# Recognition of a Jeotgalibacillus Amino Acid Transporter by a Minibinder

A site that mixes charged and nonpolar side chains poses a double problem. Covering its nonpolar atoms releases water, which is favorable, but the same act can strip water from nearby charges, which then need new partners. Here such a site belonged to a Jeotgalibacillus protein annotated as an amino acid transporter, possibly a single domain of it, and the binder was a helical protein of 64 residues. Nothing was measured: the structures were predicted, and every verdict on binding was inferred from them.

Target sequence: MNMDFKQCHEIRKLMTDFPAYWFMAGGWAIDLAIGRKTRDHHDIEIGVLRGNQQAVFSFFTDWSFRKVVRGEFHSWQGEQLALPVHELHGGYQGLNLEVLLNEHDQKDWIFRRDQLIRRPLEKSILHFGGIPCLAPEIVLLYKASKPRAKDEEDFENILPFLQTDQASWLNDALKIHKPDHHWINELKCFT

Starting binder: SIAEALEQAIELLAELKKRGGDDVAPRFSEKLFRAISNISPSDLEQALEFLIVDVEDELFGSKQ

Predicted starting complex, target first:
């Protein structure tokens, strides 16, 4: 067992009986795709599809969940959540879990910030080390908006590991979402 | 409330402009105008909530 990913495997065990798609997101998803821990990660972020939000409420019966509305925490009692609400925080005995509601239709994952940007679900949720993960090109699309130093590092670290179709998808998505983005020129070498 | 959402939207737009978001600030100002124009109170509050998230995404963008 790779001790670099101990926390990720703890989440996998927690989610073993979850009755719908779920996936690691954020910087942990990038490191899992690389196959090693490249830096410290302070948060555990998972995603679920918006249509499966009731599975979250039903599965985590002993947890305290909050939704984020206009940057503030509010109690979530299982009411149906619609955009722009997309961020949930669960707590149980000192454990904290961010759950991000991802937009989709029957076939595609859909970018919350621009519905023209989409990717087939079968390419959007990948498995690394037995752990379901948001595809690294999707994680990078989120990180591209006002990238912090660690987001730039994540991009540079994962870039040699992207398959051609992943790099091409991200390049096309950035041309729609952030057409002047500095990652576009770097992606050309890998498309 | 509508008043709170409107105040937050205005503050975020001012911050966006201050940080050099002049390329995108007119688009969000147009969204604000559409949100306050010709719309029911319940629809207005929802439109302002979408606007707030859109501007937050632009300002603080790397979070999913």
């Amino acid at each position: 067992m790779n001790m670099d990913f101990k926390q990720c495997h703890e989440i996998r065990k927690l989610m073993t009986d979850f009755p719908a798609y779920w996936f690691m997101a954020g910087g942990w998803a990038i490191d899992l795709a690389i196959g090693r821990k490249t830096r410290d990660h302070h948060d555990i972020e998972i995603g679920v599809l918006r249509g499966n939000q009731q599975a979250v409420f039903s599965f985590f019966t002993d947890w305290s969940f909050r939704k984020v509305v206009r940057g503030e925490f509010h109690s979530w009692q299982g009411e149906q959540l619609a955009l722009p609400v997309h961020e949930l925080h669960g707590g149980y005995q000192g454990l904290n879990l961010e759950v991000l509601l991802n937009e989709h239709d029957q076939k595609d994952w859909i970018f919350r910030r621009d519905q023209l940007i989409r990717r087939p679900l079968e390419k959007s949720i990948l498995h690394f080390g037995g752990i379901p993960c948001l595809a690294p090109e999707i994680v990078l699309l989120y990180k591209a908006s006002k990238p912090r130093a660690k987001d730039e590092e994540d991009f540079e670290n994962i870039l040699p590991f992207l398959q051609t179709d992943q790099a091409s998808w991200l390049n096309d998505a950035l041309k729609i979402h952030k057409p002047d983005h500095h990652w576009i020129n770097e992606l050309k070498c890998f498309t | 409330s509508i008043a709170e959402a409107l105040e937050q939207a205005i503050e975020l737009l001012a911050e966006l402009k201050k940080r050099g978001g002049d390329d995108v600030a007119p688009r969000f100002s147009e969204k604000l105008f559409r949100a306050i124009s010709n719309i029911s109170p319940s629809d207005l509050e929802q439109a302002l909530e979408f606007l707030i998230v859109d501007v937050e995404d632009e300002l603080f963008g790397s979070k999913q």

## The third helix and the tail

The first variant changed binder Phe50 to Met and Ile52 to Asp in the third helix, and Lys63 to Val in the tail. The starting design could not be placed reliably on the target, so the old residues had no assignable contacts. The set was predicted to be affinity-reducing. The variant also lacked a dependable pose, leaving no contacts to explain the decline, and the starting design remained the running best.

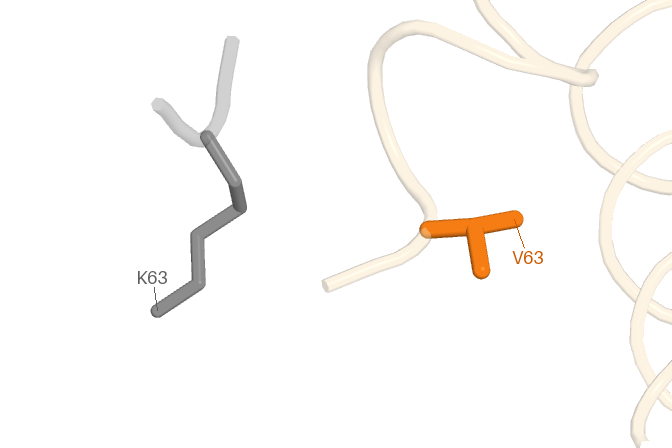
Binder Lys63 to Val, with the old binder laid onto the new pose, the old side chain gray and the new one orange; target residues, blue in the close-ups, are too distant to appear here. Throughout, dashed lines are the polar contacts of just the one model drawn; the text counts only contacts that most of the models share.

The next variant changed Glu49 to Met and Phe60 to Tyr, both in the third helix of the same unplaced binder. Predicted affinity went up, and both substitutions were carried forward. A defined pose emerged, with Met49 against target Leu83 and Tyr60 against target Arg70 and Gly71. Methionine plausibly suited a leucine neighbor better than a carboxylate did, and an aromatic ring can lie along an arginine, but neither substitution was tested alone.

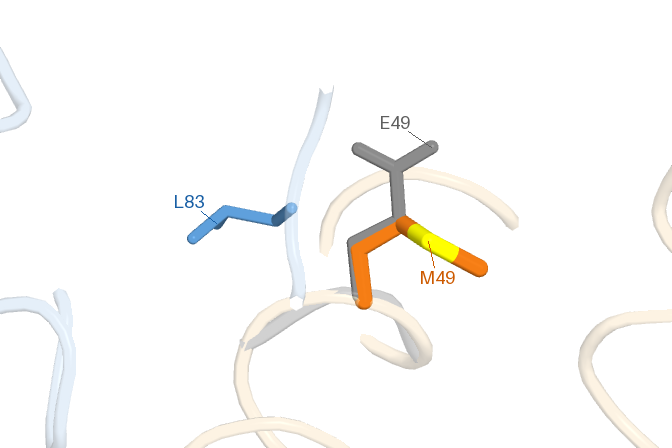
Binder Glu49 to Met beside target Leu83, with the old binder laid onto the new pose.

Binder Val53, which rested against target Leu83, Pro84 and Arg112 from the middle of the third helix, was changed to Thr. This had essentially no effect on modelled binding, and valine was retained. Threonine touched the same residues, probably because it has nearly the same size and branched shape.

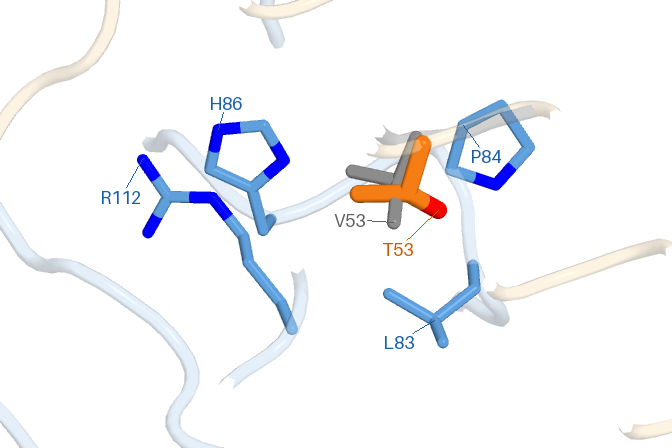
Binder Val53 to Thr among target Leu83, Pro84, His86 and Arg112.

One turn earlier, binder Phe50 lay against target Leu83, Ile110, Arg112 and Gln115. Changing Phe50 to Glu likely made a looser binder than the running best, according to the prediction, and the variant was dropped. Glu50 formed a hydrogen bond to the backbone of target Gln115 but sat near the like charge of Asp114. Among other shifts, binder Lys31 lost its salt bridge to that aspartate, and binder Gln64 lost hydrogen bonds to target Gly26 and Asn102. Repulsion and the missing ring probably outweighed the contacts gained.

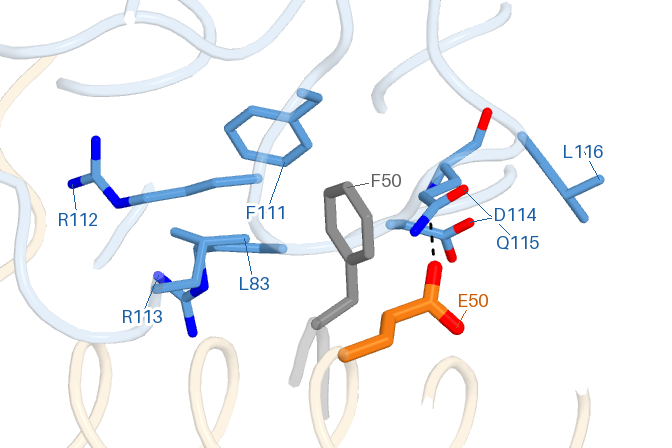
Binder Phe50 to Glu, with target Leu83 and the stretch from Phe111 to Leu116.

## The margins of the interface

In the first helix, binder Glu11, which only grazed target Arg70, was changed to Val. For the modelled complex this was an affinity-neutral change, and it was not kept. Val11 made no lasting contact with the target, suggesting that the glancing encounter of opposite charges had been worth little.

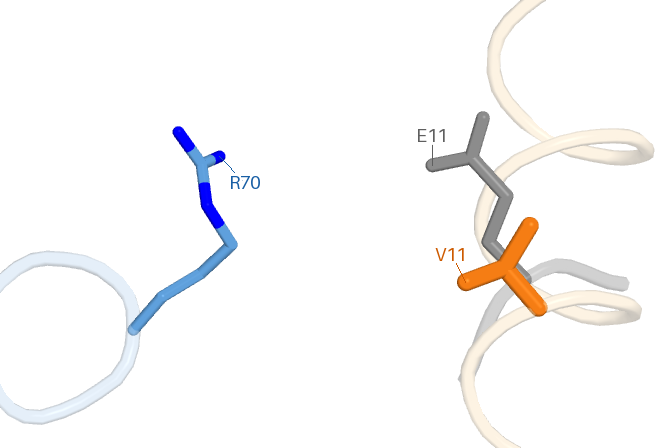
Binder Glu11 to Val near target Arg70.

Binder Ile39, a loop residue with no persistent target contact, was changed to Thr. The substitution was predicted to be strongly affinity-enhancing, and it entered the running best. Thr39 made no persistent contact either, and binder Lys31 lost a hydrogen bond to the backbone of target Arg113, so the contacts did not explain the gain. A more polar residue may have favored a loop conformation that positioned the helices better.

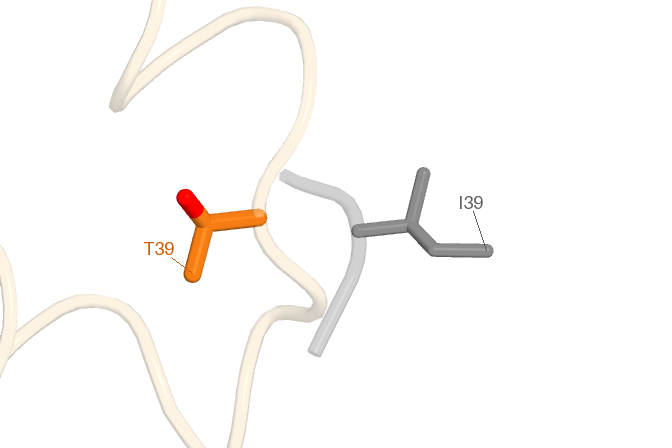
Binder Ile39 to Thr, with the old binder laid onto the new pose and no target residue near enough to draw.

In the second helix, binder Arg27 stood near the like charges of target Arg113 and Lys178. With Arg27 changed to Trp, predicted affinity went down, and arginine stayed. Trp27 found no stable partner on the target. Elsewhere, binder Arg34 gained a salt bridge to target Asp114, while binder Lys63 lost its packing against target Leu100. Removing an apparent repulsion was not enough, perhaps because the large ring had nothing to cover.

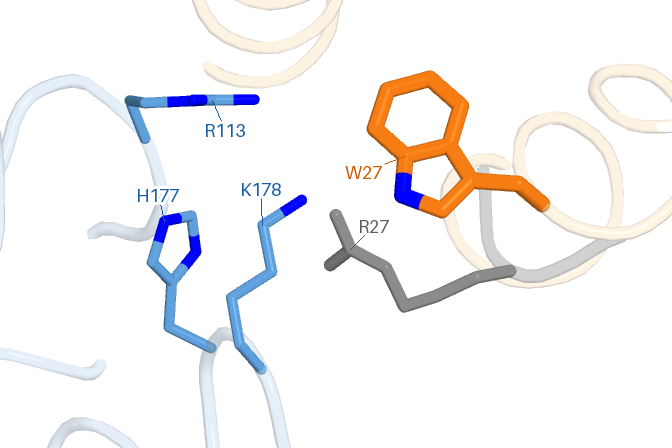
Binder Arg27 to Trp, with target Arg113, His177 and Lys178.

Binder Glu56, which leaned on target Pro84 from the third helix, was changed to Val. Computed binding was about the same, and the running best was unchanged. Val56 merely brushed the proline, and the contact between binder Lys63 and target Leu100 was again lost. A nonpolar side chain apparently offered no advantage here.

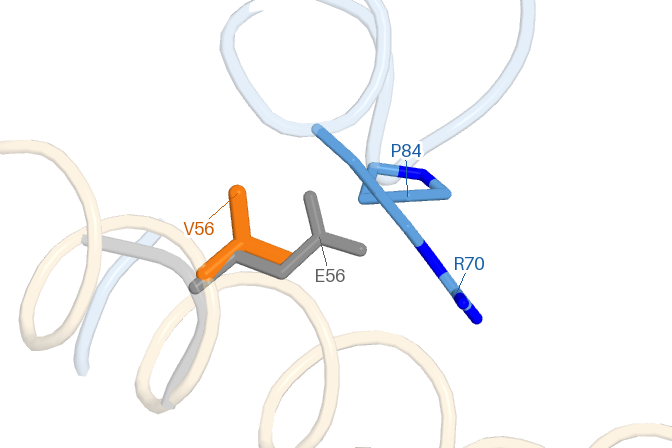
Binder Glu56 to Val, with target Arg70 and Pro84.

## The target loop bearing Arg112 and Arg113

One variant combined binder Arg27 to Gln, Asp54 to Gln and Tyr60 to Lys. Arg27 lay near target Arg113 and Lys178, and Tyr60 covered target Arg70 and Gly71. Asp54, in the third helix, held Arg113 through packing, a salt bridge and a backbone hydrogen bond. The result was expected to be a far looser binder than the running best and was discarded. No reliable pose survived. Losing the salt bridge and placing a lysine near Arg70 were both plausible causes, but the three effects could not be separated.

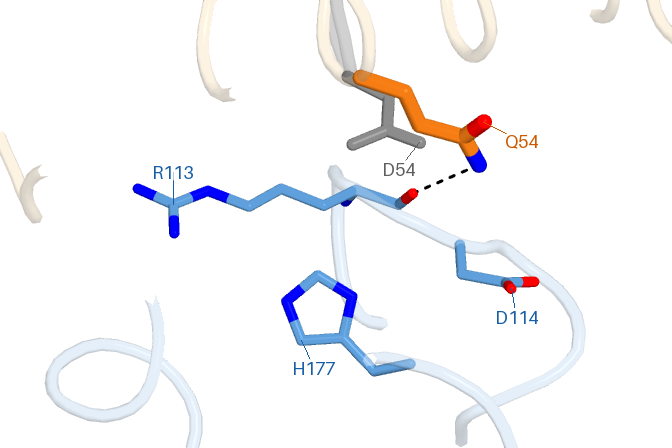
Binder Asp54 to Gln, with target Arg113, Asp114 and His177.

Binder Phe50, by now in contact with target Leu83, Glu103, Ile110, Arg112 and Gln115, was changed to Trp. In the predicted complex the change was affinity-neutral, and it was not adopted. Trp50 kept the same neighbors, while binder Gln8 and Ser62 gained packing against target Arg70 and Tyr142, respectively. The site seemed to accommodate a larger ring without rewarding it.

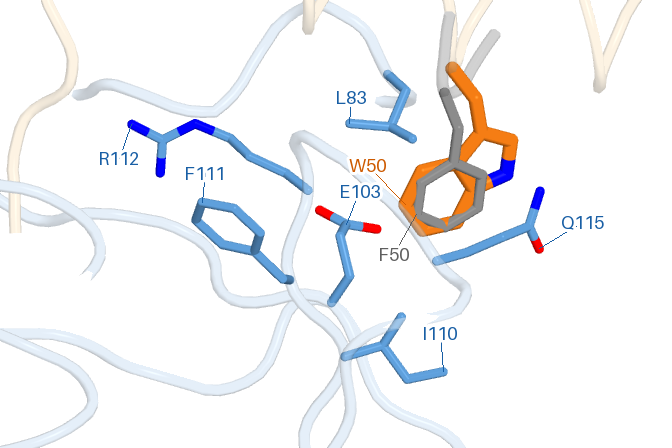
Binder Phe50 to Trp among target Leu83, Glu103, Ile110, Phe111, Arg112 and Gln115.

Another variant changed binder Ser40 to Pro, Phe50 to His and Glu58 to Asp. Ser40, in a loop, had no regular target contact, and Phe50 had the neighbors just described. Glu58, in the third helix, formed salt bridges with target Arg113, Lys146 and Lys178. The combination was predicted to be affinity-enhancing, and all three substitutions were carried forward.

His50 gave up Ile110 but kept the other neighbors and added a hydrogen bond to the backbone of target Arg112. Asp58 bridged only to Arg113, and Pro40 stayed clear of the target. Binder Arg27 no longer lay near Lys178, and binder Ser62 lost a hydrogen bond to Arg113. A ring able both to pack and to hydrogen-bond may have helped, as may a stiffer loop, but no single substitution could be credited.

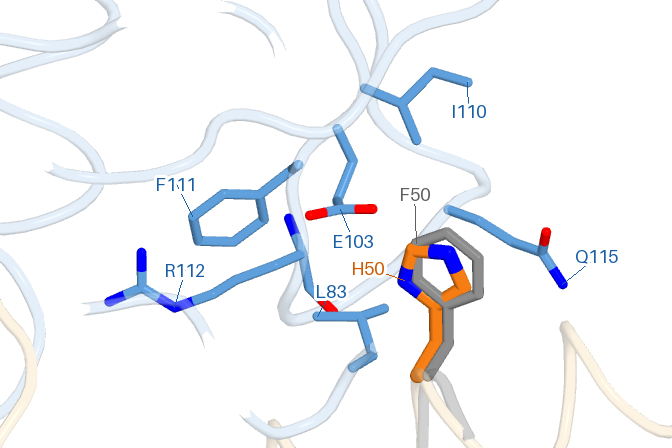
Binder Phe50 to His among target Leu83, Glu103, Ile110, Phe111, Arg112 and Gln115.

## The surface around target Pro84

Binder Glu4 to Ala and Gln8 to Glu, in the first helix, were combined with Val53 to Ser. Glu4 had no settled contact, Gln8 skimmed target Pro84, and Val53 sat against target Leu83, Pro84 and Arg112. Together they greatly weakened predicted binding and were rejected. Ala4 remained unengaged, and Glu8 only grazed target Arg70 and Pro84. Ser53 kept Pro84 and hydrogen-bonded to Arg112 but lost Leu83, and new polar contacts elsewhere did not compensate. Since threonine had been tolerated at position 53, lost bulk was a likelier cause than the hydroxyl, although the other substitutions may have contributed.

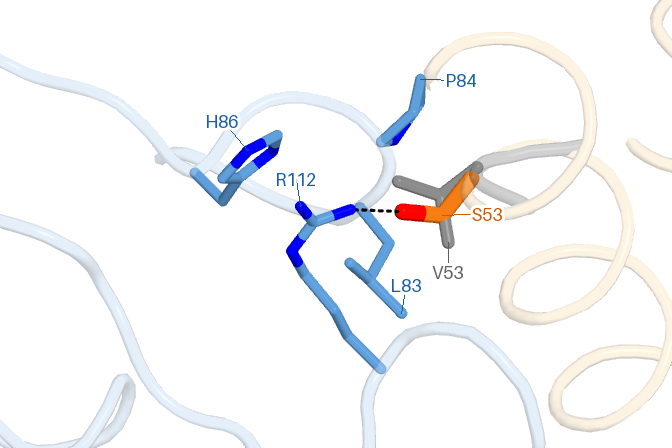
Binder Val53 to Ser among target Leu83, Pro84, His86 and Arg112.

Binder Lys31 to Arg and Leu32 to Phe, in the second helix, were tried with Glu56 to Val. Of the old residues, only Glu56 consistently touched the target, at Pro84. The prediction was for a much looser binder than the running best, and none of the three was kept. Arg31 brushed target Arg113 and Asp114, while Phe32 and Val56 made no lasting contact. Binder Asp58 exchanged its salt bridge with target Arg113 for one with Lys146. The bulkier residue at position 32 may have disturbed the binder's own packing.

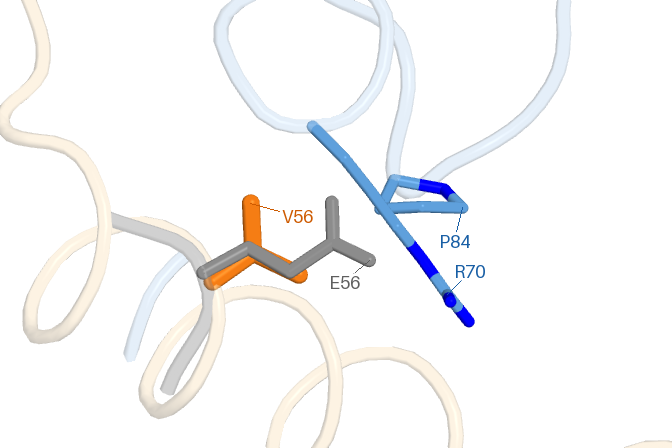
Binder Glu56 to Val, made alongside Lys31 to Arg and Leu32 to Phe, with target Arg70 and Pro84.

Binder Lys31 to Arg and Glu56 to Val were then made with Leu32 intact, again replacing an unengaged lysine and a glutamate that rested on target Pro84. For the computed complex the pair was affinity-reducing, and it was set aside. Arg31 scarcely reached target Arg113, Val56 lost the proline, and binder Asp58 added a salt bridge to target Lys146. The milder decline suggested that Phe32 had done additional harm. Arg31 was the likelier source of the remainder, although Val56 had been neutral only in an earlier background.

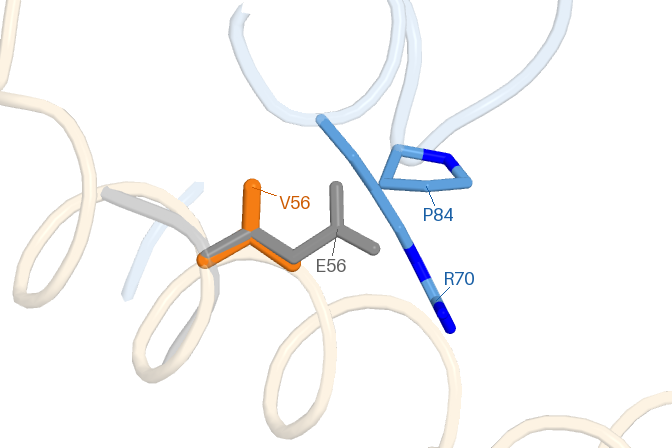
Binder Glu56 to Val, made alongside Lys31 to Arg, with target Arg70 and Pro84.

A third-helix variant changed binder Ile52 to Thr, Asp57 to Glu and Asp58 to Lys. Ile52 lay on target Pro84, Asp57 formed a salt bridge with target Arg112 and packed against Arg113, and Asp58 paired with Arg113. Predicted affinity fell sharply, and the running best stood. Thr52 still touched Pro84, Glu57 bridged both arginines, and binder Glu11 and Glu56 gained salt bridges to target Arg70. However, Lys58 only grazed target Lys178, and binder Asp54 lost its backbone hydrogen bond to Arg113. Charge reversal beside a basic patch was the most plausible cause, though it was not isolated.

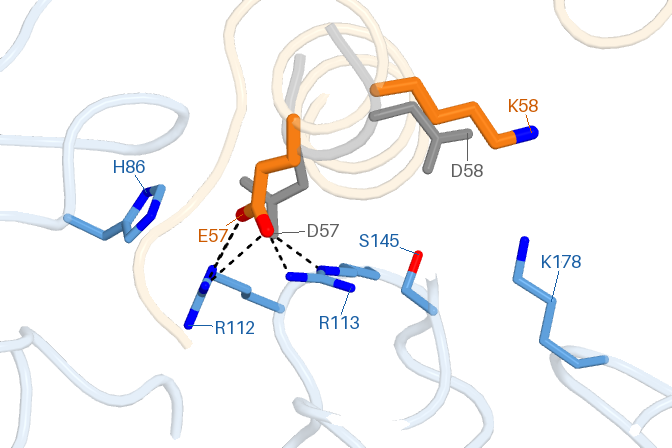
Binder Asp57 to Glu and Asp58 to Lys, with target His86, Arg112, Arg113, Ser145 and Lys178.

## The interface as a whole

The best design overall carried Ile39 to Thr, Ser40 to Pro, Glu49 to Met, Phe50 to His, Glu58 to Asp and Phe60 to Tyr. Its interface was modelled with confidence, and its predicted binding was far better than that of the starting design.

Final binder: SIAEALEQAIELLAELKKRGGDDVAPRFSEKLFRAISNTPPSDLEQALMHLIVDVEDDLYGSKQ

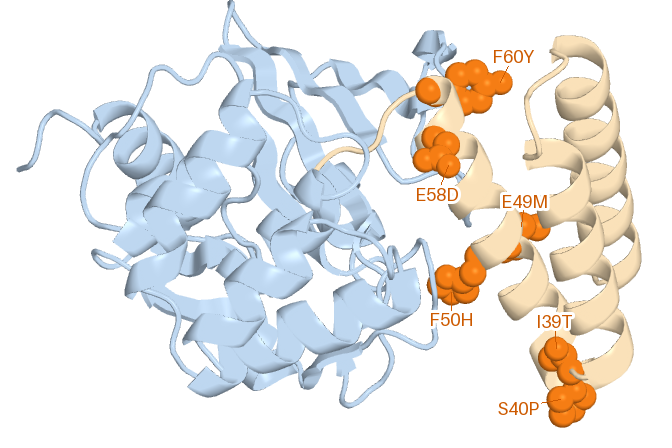
The final complex, with the target pale blue, the binder pale orange and the side chains that differ from the start as orange spheres.

The predictions favored a third helix that combined nonpolar packing with a row of acids. Binder Met49, Ile52 and Val53 covered target Leu83 and Pro84, and position 53 appeared to need the bulk of valine or threonine. Position 50 favored a ring, whether Phe, Trp or His, over a carboxylate. Binder Asp54, Asp57 and Asp58 met target Arg112 and Arg113, and binder Tyr60 covered target Arg70 and Gly71. In the binder's tail, Lys63 paired with target Glu87 and Glu98, and Gln64 lay against target Leu100, Leu134 and Tyr142. Away from the interface, threonine was strongly preferred to isoleucine at position 39.

The predictions disfavored tryptophan at binder position 27, along with combinations that removed or reversed the charge at 54 or 58, shrank residue 53, or enlarged residues 31 and 32. Extra salt bridges did not rescue those variants, so the favored course was to preserve the close packing and keep the acids facing the target's arginines.